Nanobody design against a DUF5753 domain-containing protein

The nanobody covers a surface on a DUF5753 domain-containing protein from Thermomonosporaceae where a glutamate-rich helix lies beside strands and loops bearing exposed nonpolar side chains. Every structure here is computed, and every statement about binding is inferred from those structures without measurement.

Target sequence, possibly one domain of the protein: MPLGAEECLSELAFELESKGWMTLPQFDTSPKFLRVIDVRVPRIGQSVMLVAAPKVPSAEQVPWYKSATGVLFGPCTAPAKAAEAVHHLLAPWVSSALQARRDTHEPFQ

Starting nanobody: QVQLQESGGGLVQPGGSLRLSCTASESISSFHSMGWYRQISGKERELVARIYNIADYTDYSDSVKGRFTITRDNTKNTVYLQMNSLKRGDTAVYYCNAQRLTRGGLLNIWGQGTQVTVSS

Predicted structure:
């Protein structure tokens, strides 16, 4: 049962790409992480890694997806729900950035 | 079996340039990314540069940023590494890599390597 970091992050990547996100697996680093971006505004994104389960009785005791900034996206056994959480975190920022670019006529970066 | 064939390595003086090429036996648009790694004698293999299929998004190690450029030509199934301002510390075997994203992880495909030697 290969539920290592690479497998967990790849499951998340597959779910995020099905939602239209671009994923950049950084599996040669320690810790391993997945960078998640929209190619139209690539400066805006999220880095996702794995962390030990929260120390509370209700938390499933498997690795959890976490943003680099500390937001928990859920256990690695539920990558689709984690992808939904990542999407809800990022989509408003991307939408705001895309609107601001249209208003300023700045080139894609 | 997918195969990657590197070419363009060789001996060059410090400050010189080389262009490495990597041609795939199948369409390179089918990979999530392609890249170059190098192994300096006595050290672990390290990422040099990677280009992603979508939007030609690129990533470089700090040691080569500004000197090396990775590009892709889908019509030739080839990825290039332009290496400028070469230093003796760039001497290494350079390996082409392609990555396919699967649910079980990244599948890595490796070339056989090409020697780059920077020496006066």
């Amino acid at each position: 049962m290969p539920l290592g970091a690479e497998e967990c992050l790849s499951e998340l990547a597959f779910e995020l790409e099905s939602k239209g996100w671009m994923t950049l697996p950084q599996f040669d680093t320690s810790p391993k992480f997945l960078r998640v971006i929209d190619v139209r505004v690539p400066r805006i994104g999220q880095s996702v890694m794995l962390v030990a389960a929260p120390k509370v009785p209700s938390a499933e005791q498997v690795p959890w997806y976490k943003s680099a900034t500390g937001v928990l996206f859920g256990p690695c056994t539920a990558p689709a729900k984690a992808a939904e959480a990542v999407h809800h975190l990022l989509a408003p920022w991307v939408s705001s950035a895309l609107q601001a670019r249209r208003d300023t006529h700045e080139p894609f970066q | 079996q997918v195969q990657l064939q590197e070419s363009g390595g060789g001996l060059v003086q410090p400050g010189g340039s080389l262009r490495l090429s990597c041609t795939a036996s199948e369409s390179i648009s089918s990979f999530h990314s392609m890249g170059w790694y190098r192994q300096i004698s006595g050290k672990e293999r390290e990422l040099v540069a990677r280009i992603y299929n979508i939007a030609d998004y690129t990533d470089y190690s700090d040691s080569v940023k500004g000197r090396f450029t990775i590009t892709r030509d889908n019509t030739k199934n080839t990825v290039y590494l332009q290496m400028n301002s070469l230093k003796r510390g760039d001497t290494a075997v350079y390996y082409c890599n392609a990555q396919r994203l699967t649910r079980g992880g990244l599948l890595n495909i490796w070339g056989q390597g090409t020697q780059v030697t920077v020496s006066s």

Numbering is sequential along each chain, with no antibody scheme. The nanobody's CDR3 lies along the target helix, around S10 to F14, while CDR2 covers the target's M22, L24 and nearby residues. Each round makes substitutions in the nanobody and compares the result with the baseline, the best design so far.

Round 1 tries H32L+Y52I+G104R. H32 in CDR1 hydrogen-bonds to target E17 and the T23 backbone, Y52 in CDR2 rests on target M22 and L24 and bonds to Q26, and G104 in CDR3 grazes target E7. The calculation strongly disfavors the variant and cannot place it reliably. Leucine and isoleucine cannot make those side-chain hydrogen bonds, which may contribute.

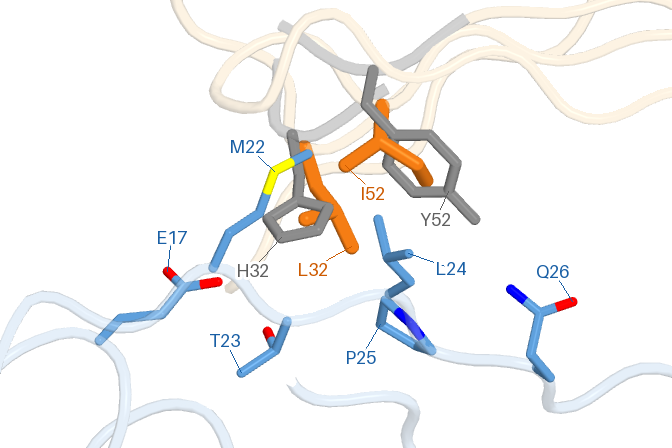
H32L and Y52I laid onto the earlier pose near target E17 and M22 to Q26, with old side chains gray, new ones orange and target residues blue. Only one of the repeated predictions is pictured each time, with dashes for its possible hydrogen bonds; the text follows the consensus of the predictions, so the two can differ.

Round 2 makes D59R, at a CDR2 position that just reaches target Q26. Predicted binding is much weaker. The arginine packs against Q26 and hydrogen-bonds to it, but the nanobody's Y52 loses its own bond to Q26 and its contact with target M22, and A55 leaves target V39. The long side chain appears to gain its contact at its neighbors' expense.

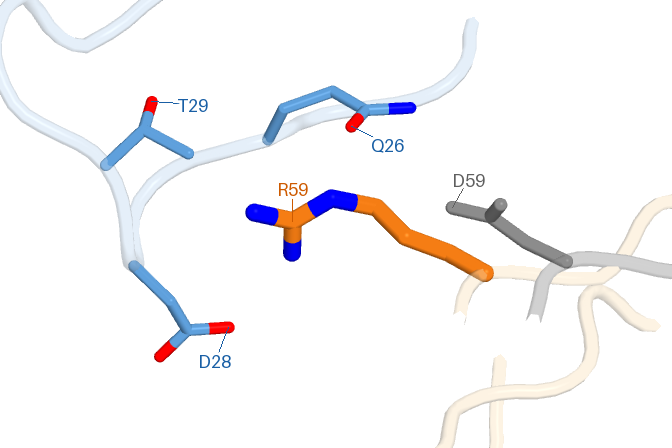
D59R beside target Q26, D28 and T29.

Round 3 combines L101A+T102I+G105E in CDR3. L101 sits against target S10 and A13, while T102 brushes S10 and G105 brushes E6 and S10. The combination is heavily disfavored by the calculation, with no dependable pose. Lost packing and a new negative charge beside an acidic helix are both plausible causes.

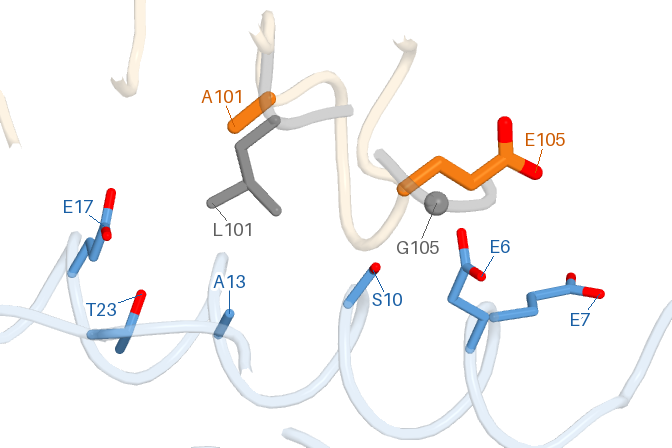
L101A and G105E laid onto the earlier pose near target E6, S10 and A13.

In round 4, R103Y replaces a CDR3 arginine that lies against target E11 and F14 and forms salt bridges with E11 and E15. The variant is predicted to bind far more weakly. Tyrosine keeps only the F14 contact, so the lost charge pairing is the likely cost.

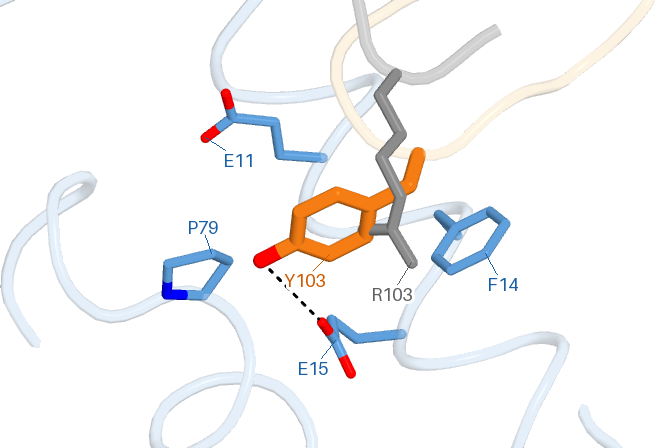
R103Y with target E11, F14 and E15.

Round 5 tests H32R alone, changing the histidine that bonds to target E17 and the T23 backbone and touches P25. The calculation disfavors it sharply and finds no trustworthy placement. Although arginine could in principle pair with E17, it may fit poorly in the space the compact ring occupies.

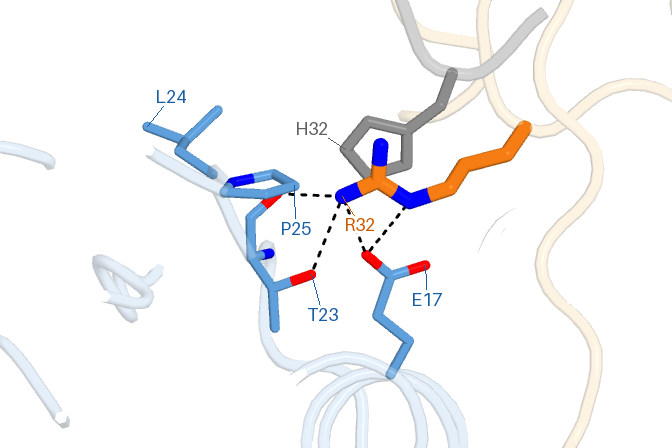
H32R near target E17, T23 and P25.

Round 6 brings D59I+R103K+L106H. D59 skims target Q26, R103 pairs with target E11 and E15, and L106 in CDR3 lies on target P25 and F27. Much weaker binding is predicted, and the pose is uncertain. Lysine keeps the charge, but histidine puts a polar ring on a nonpolar patch; the individual effects cannot be separated.

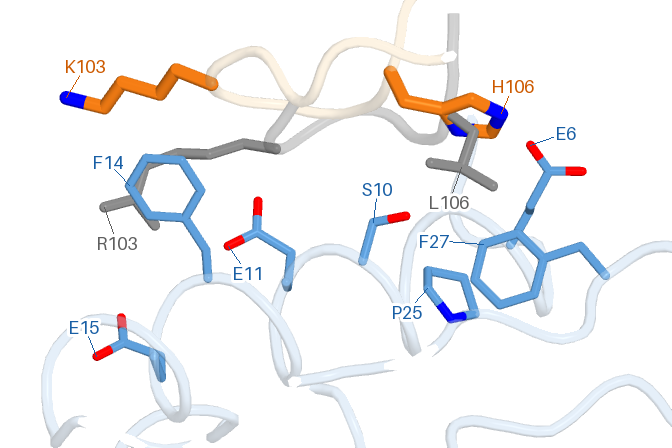
L106H and R103K laid onto the earlier pose near target E11, E15, P25 and F27.

Round 7 tries D59E+L101Y+G104S. D59 and G104 lightly touch target Q26 and E7 respectively, and L101 packs against target S10 and A13. This design is predicted to bind more tightly and becomes the baseline. Y101 keeps the leucine's contacts, reaches target F14, P25 and F27, and hydrogen-bonds to T23, linking helix and strand. E59 and S104 barely meet the target, and the framework's Y37 lets go of target D28. The tyrosine is the likeliest source of the gain, though this round does not isolate it.

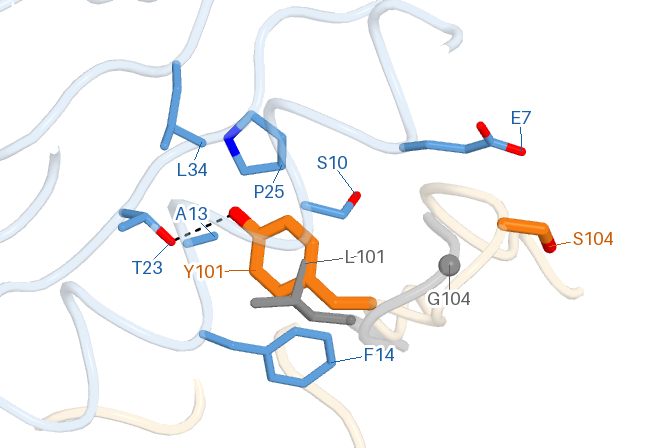
L101Y and G104S with target E7, S10, A13, F14, T23 and P25.

Round 8 applies H32R+Y52F+Y101F. H32 bonds to target E17 and T23, Y52 covers target M22 and L24, and Y101 spans helix and strand. The calculation strongly disfavors the set, leaving its placement unresolved. H32R was already costly alone, so little can be concluded about removing either tyrosine hydroxyl.

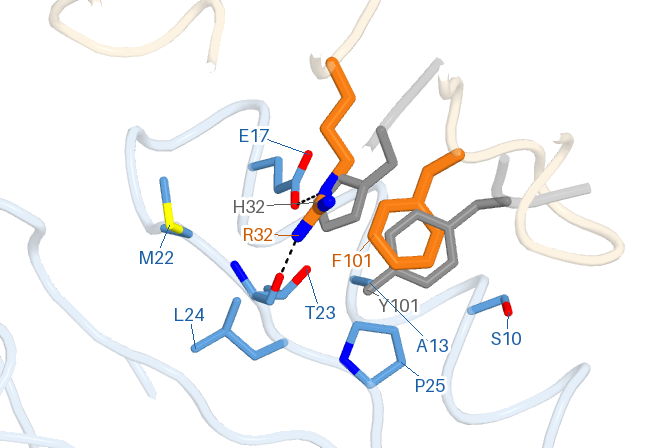
Y101F and H32R near target A13, E17, T23 and P25.

Round 9 makes A55V+Y57H+R103V. In CDR2, A55 touches target V39 and Y57 lies across target M22, I37, V39 and P42; R103 now only grazes target E7 and E11. Predicted binding weakens greatly, and no reliable pose emerges. The smaller, more polar histidine may cover that nonpolar patch poorly, but either valine could also matter.

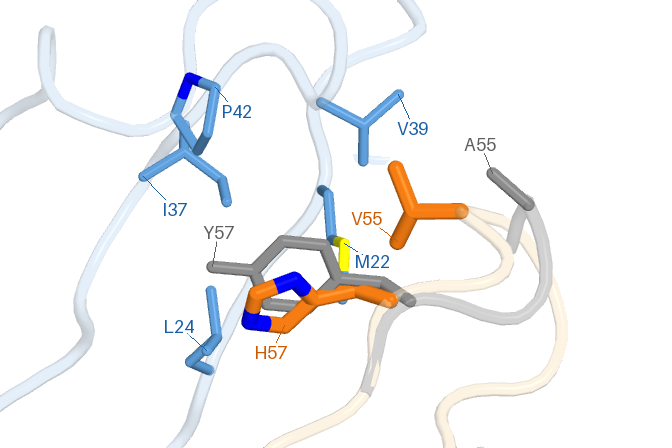
Y57H and A55V laid onto the earlier pose near target M22, I37, V39 and P42.

Round 10 shortens a side chain with L106V. The leucine rests on target P25 and F27, and its backbone bonds to target E6. The variant is predicted to bind much more weakly. Valine retains all these contacts, and the nanobody's G105 gains a backbone bond to target S10, so the contacts do not explain the result.

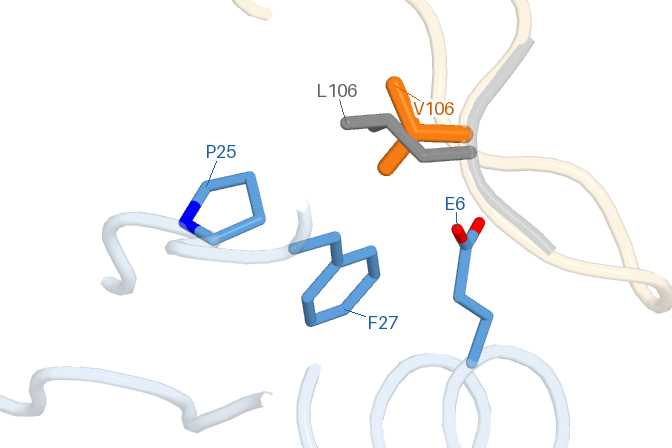
L106V with target E6, P25 and F27.

In round 11, Y52S+E59Q+R103K changes the ring covering target M22 and L24, along with residues that skim target L24 (E59) and E7 and E11 (R103). The calculation disfavors this by a wide margin and yields no credible pose. Serine cannot supply the ring's packing surface, a possible but untested explanation.

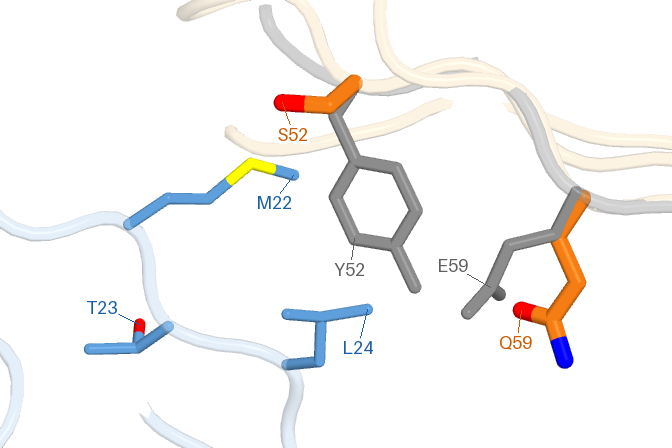
Y52S and E59Q laid onto the earlier pose near target M22, T23 and L24.

Round 12 introduces I54K in CDR2, where isoleucine packs against target M22. The substitution is favored by the calculation and is carried into a new baseline. Lysine forms a salt bridge with target E17, hydrogen-bonds to the G20 and W21 backbone, and packs on M22 and V39. The nanobody's H32 gives up its bond to E17, while E59 settles on target L24. Lysine probably suits the site because its hydrocarbon stem preserves packing while its charged tip finds polar partners.

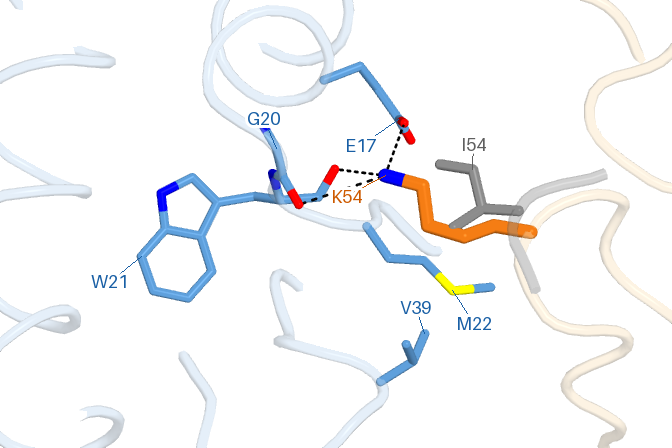
I54K with target E17, G20, W21, M22 and V39.

Round 13 tries Y57M+Y101D+G105S. Y57 covers target M22, L24, I37 and P42, Y101 lies between the target helix and P25, and G105 skims the helix. Far weaker binding is predicted, without a settled pose. Two aromatic contacts go at once, and the aspartate may also be repelled by the helix's glutamates.

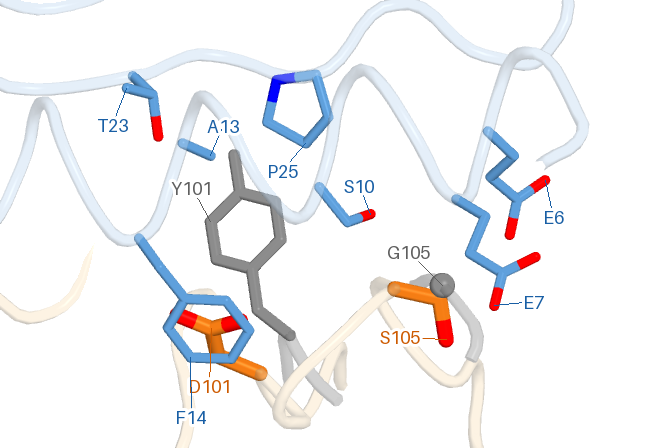
Y101D and G105S laid onto the earlier pose near target S10, A13, F14 and T23.

Round 14 combines Y101F+S104G+G105P. Y101 packs against target S10, A13, F14 and P25 and bonds to T23, while S104 and G105 just reach the helix. The calculation heavily disfavors the result. F101 touches target A13, E17 and P25 but loses S10, F14 and T23, and the nanobody's L106 loses its backbone bond to target E6. Either the missing hydroxyl or altered loop geometry from proline and glycine could be responsible.

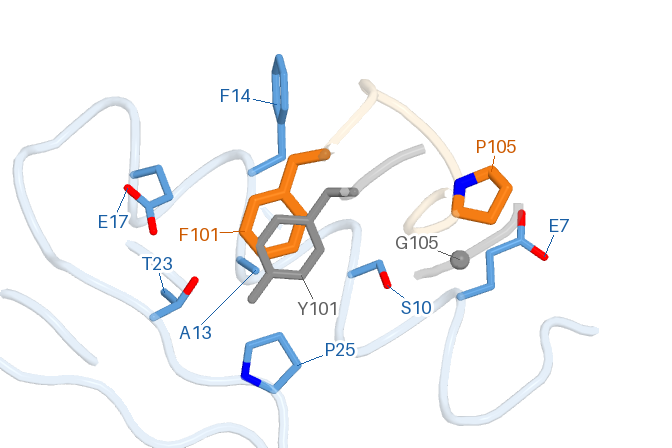
Y101F and G105P with target S10, A13, F14, E17, T23 and P25.

Round 15 makes H32F+Y101A+G105R. H32 and Y101 both hydrogen-bond to target T23, and G105 brushes target E6, E7 and S10. The variant is predicted to bind far more weakly and cannot be positioned with confidence. Neither replacement side chain can bond to T23, and alanine presumably leaves a gap where the ring sat.

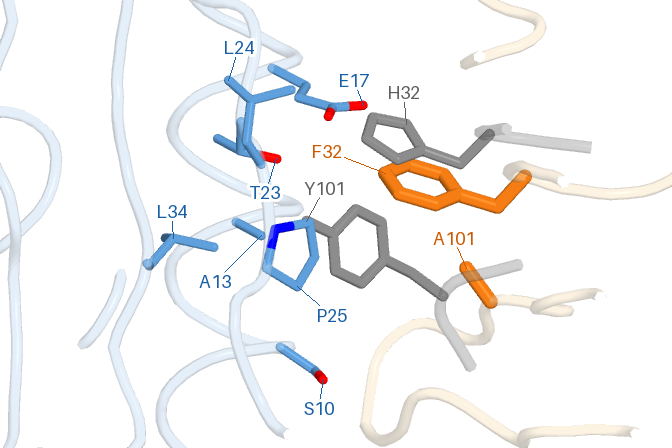
Y101A and H32F laid onto the earlier pose near target A13, E17, T23 and P25.

Round 16 tests Y101W alone, enlarging the ring that spans the target's helix and strand and bonds to T23. It is strongly disfavored by the calculation. Tryptophan keeps the packing and adds target F27 and L34, but the T23 bond disappears, as do the nanobody's contacts from E59 to target L24 and from L106 to target E6. Extra bulk seems a poor exchange for tyrosine's fit and hydroxyl.

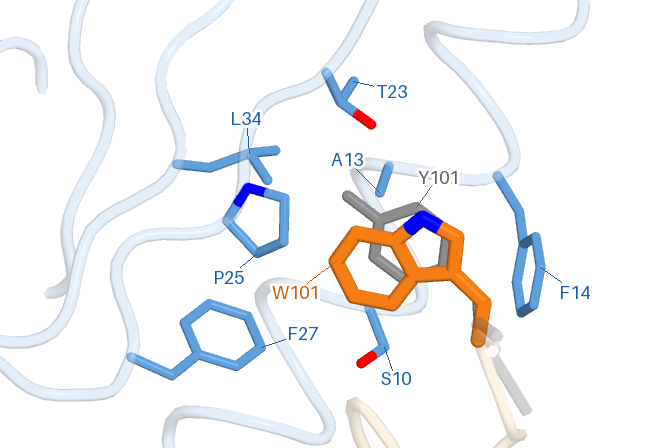
Y101W with target S10, A13, F14, T23, P25, F27 and L34.

In round 17, S104K replaces a serine that grazes target E7. Predicted binding is essentially unchanged, so the baseline keeps serine. Lysine also only grazes E7 and forms no salt bridge, suggesting that a nearby opposite charge is not enough.

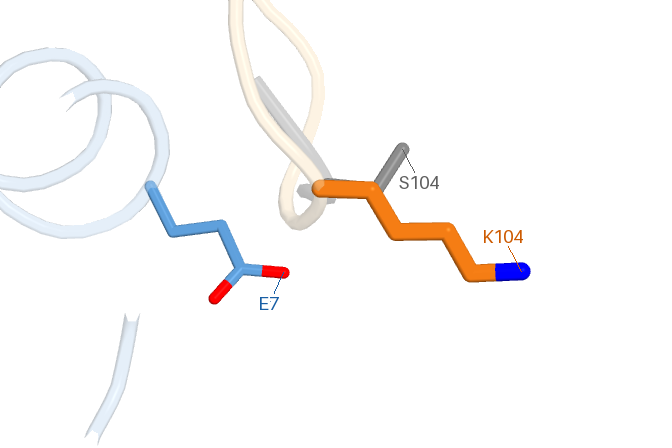
S104K beside target E7.

Round 18 applies K54V+Q99F+T102I. K54 engages target E17, G20, W21, M22 and V39; in CDR3, Q99 skims target P25 and T102 skims S10 and F14. Much weaker binding is predicted. Valine keeps only M22, F99 packs on P25 while the nanobody's Y101 loses that contact, and I102 has no steady partner. H32 regains target E17, but this probably cannot replace the lysine's interactions.

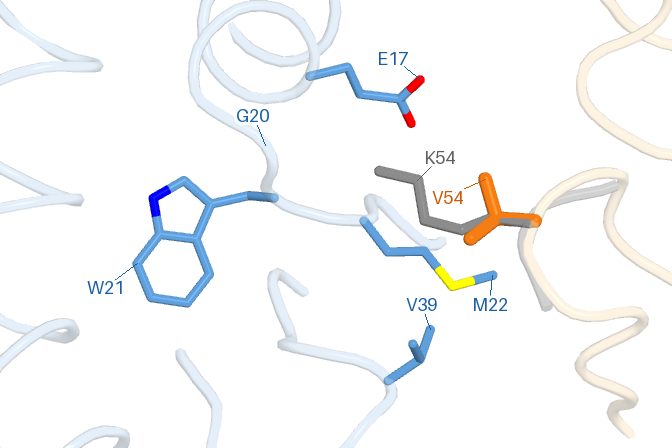
K54V with target E17, G20, W21, M22 and V39.

Round 19 tries K54I+Y101A+G105D, changing the lysine paired with target E17, the tyrosine bonded to target T23 and the glycine near target E6 and E7. The calculation disfavors it greatly and gives no reliable pose. Reversing I54K likely contributes, alongside the lost ring and an added acid facing acids.

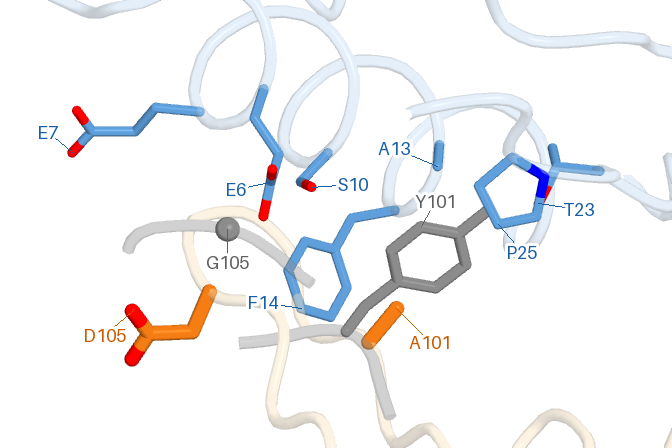
Y101A and G105D laid onto the earlier pose near target E6, E7, A13 and T23.

The best design is the round 12 baseline, carrying I54K+D59E+L101Y+G104S. It is predicted to bind far more tightly than the starting nanobody, with a confidently modelled interface.

Final nanobody: QVQLQESGGGLVQPGGSLRLSCTASESISSFHSMGWYRQISGKERELVARIYNKADYTEYSDSVKGRFTITRDNTKNTVYLQMNSLKRGDTAVYYCNAQRYTRSGLLNIWGQGTQVTVSS

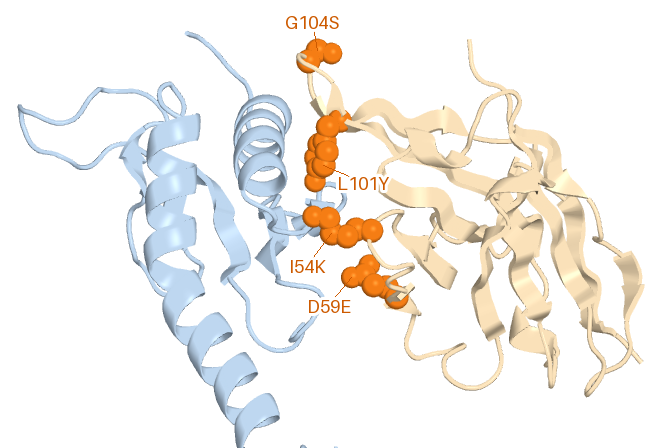
The final complex, with the target pale blue, the nanobody pale orange and side chains that differ from the start as orange spheres.

On this target, the predictions favor tyrosine at nanobody position 101, bridging the target helix and P25 while bonding to T23, and lysine at 54, reaching target E17 and the G20 and W21 backbone. They also favor keeping histidine at 32 against the target's T23 backbone and leucine at 106 on target P25 and F27. The nanobody's Y52, A55 and Y57 cover the nonpolar patch around target M22, L24, I37, V39 and P42, though they were only changed in combinations. R103 is worth retaining on the evidence of the starting design, even though its salt bridges do not persist, while position 104 accepts serine or lysine.

The predictions argue against arginine at 32 or 59, tryptophan at 101, tyrosine at 103 and valine at 106. Replacing G105 is also suspect, but was never tested alone. Added bulk or charge does not reliably help: the favored side chains at 54 and 101 each pack on nonpolar surface while placing a polar tip on a specific partner.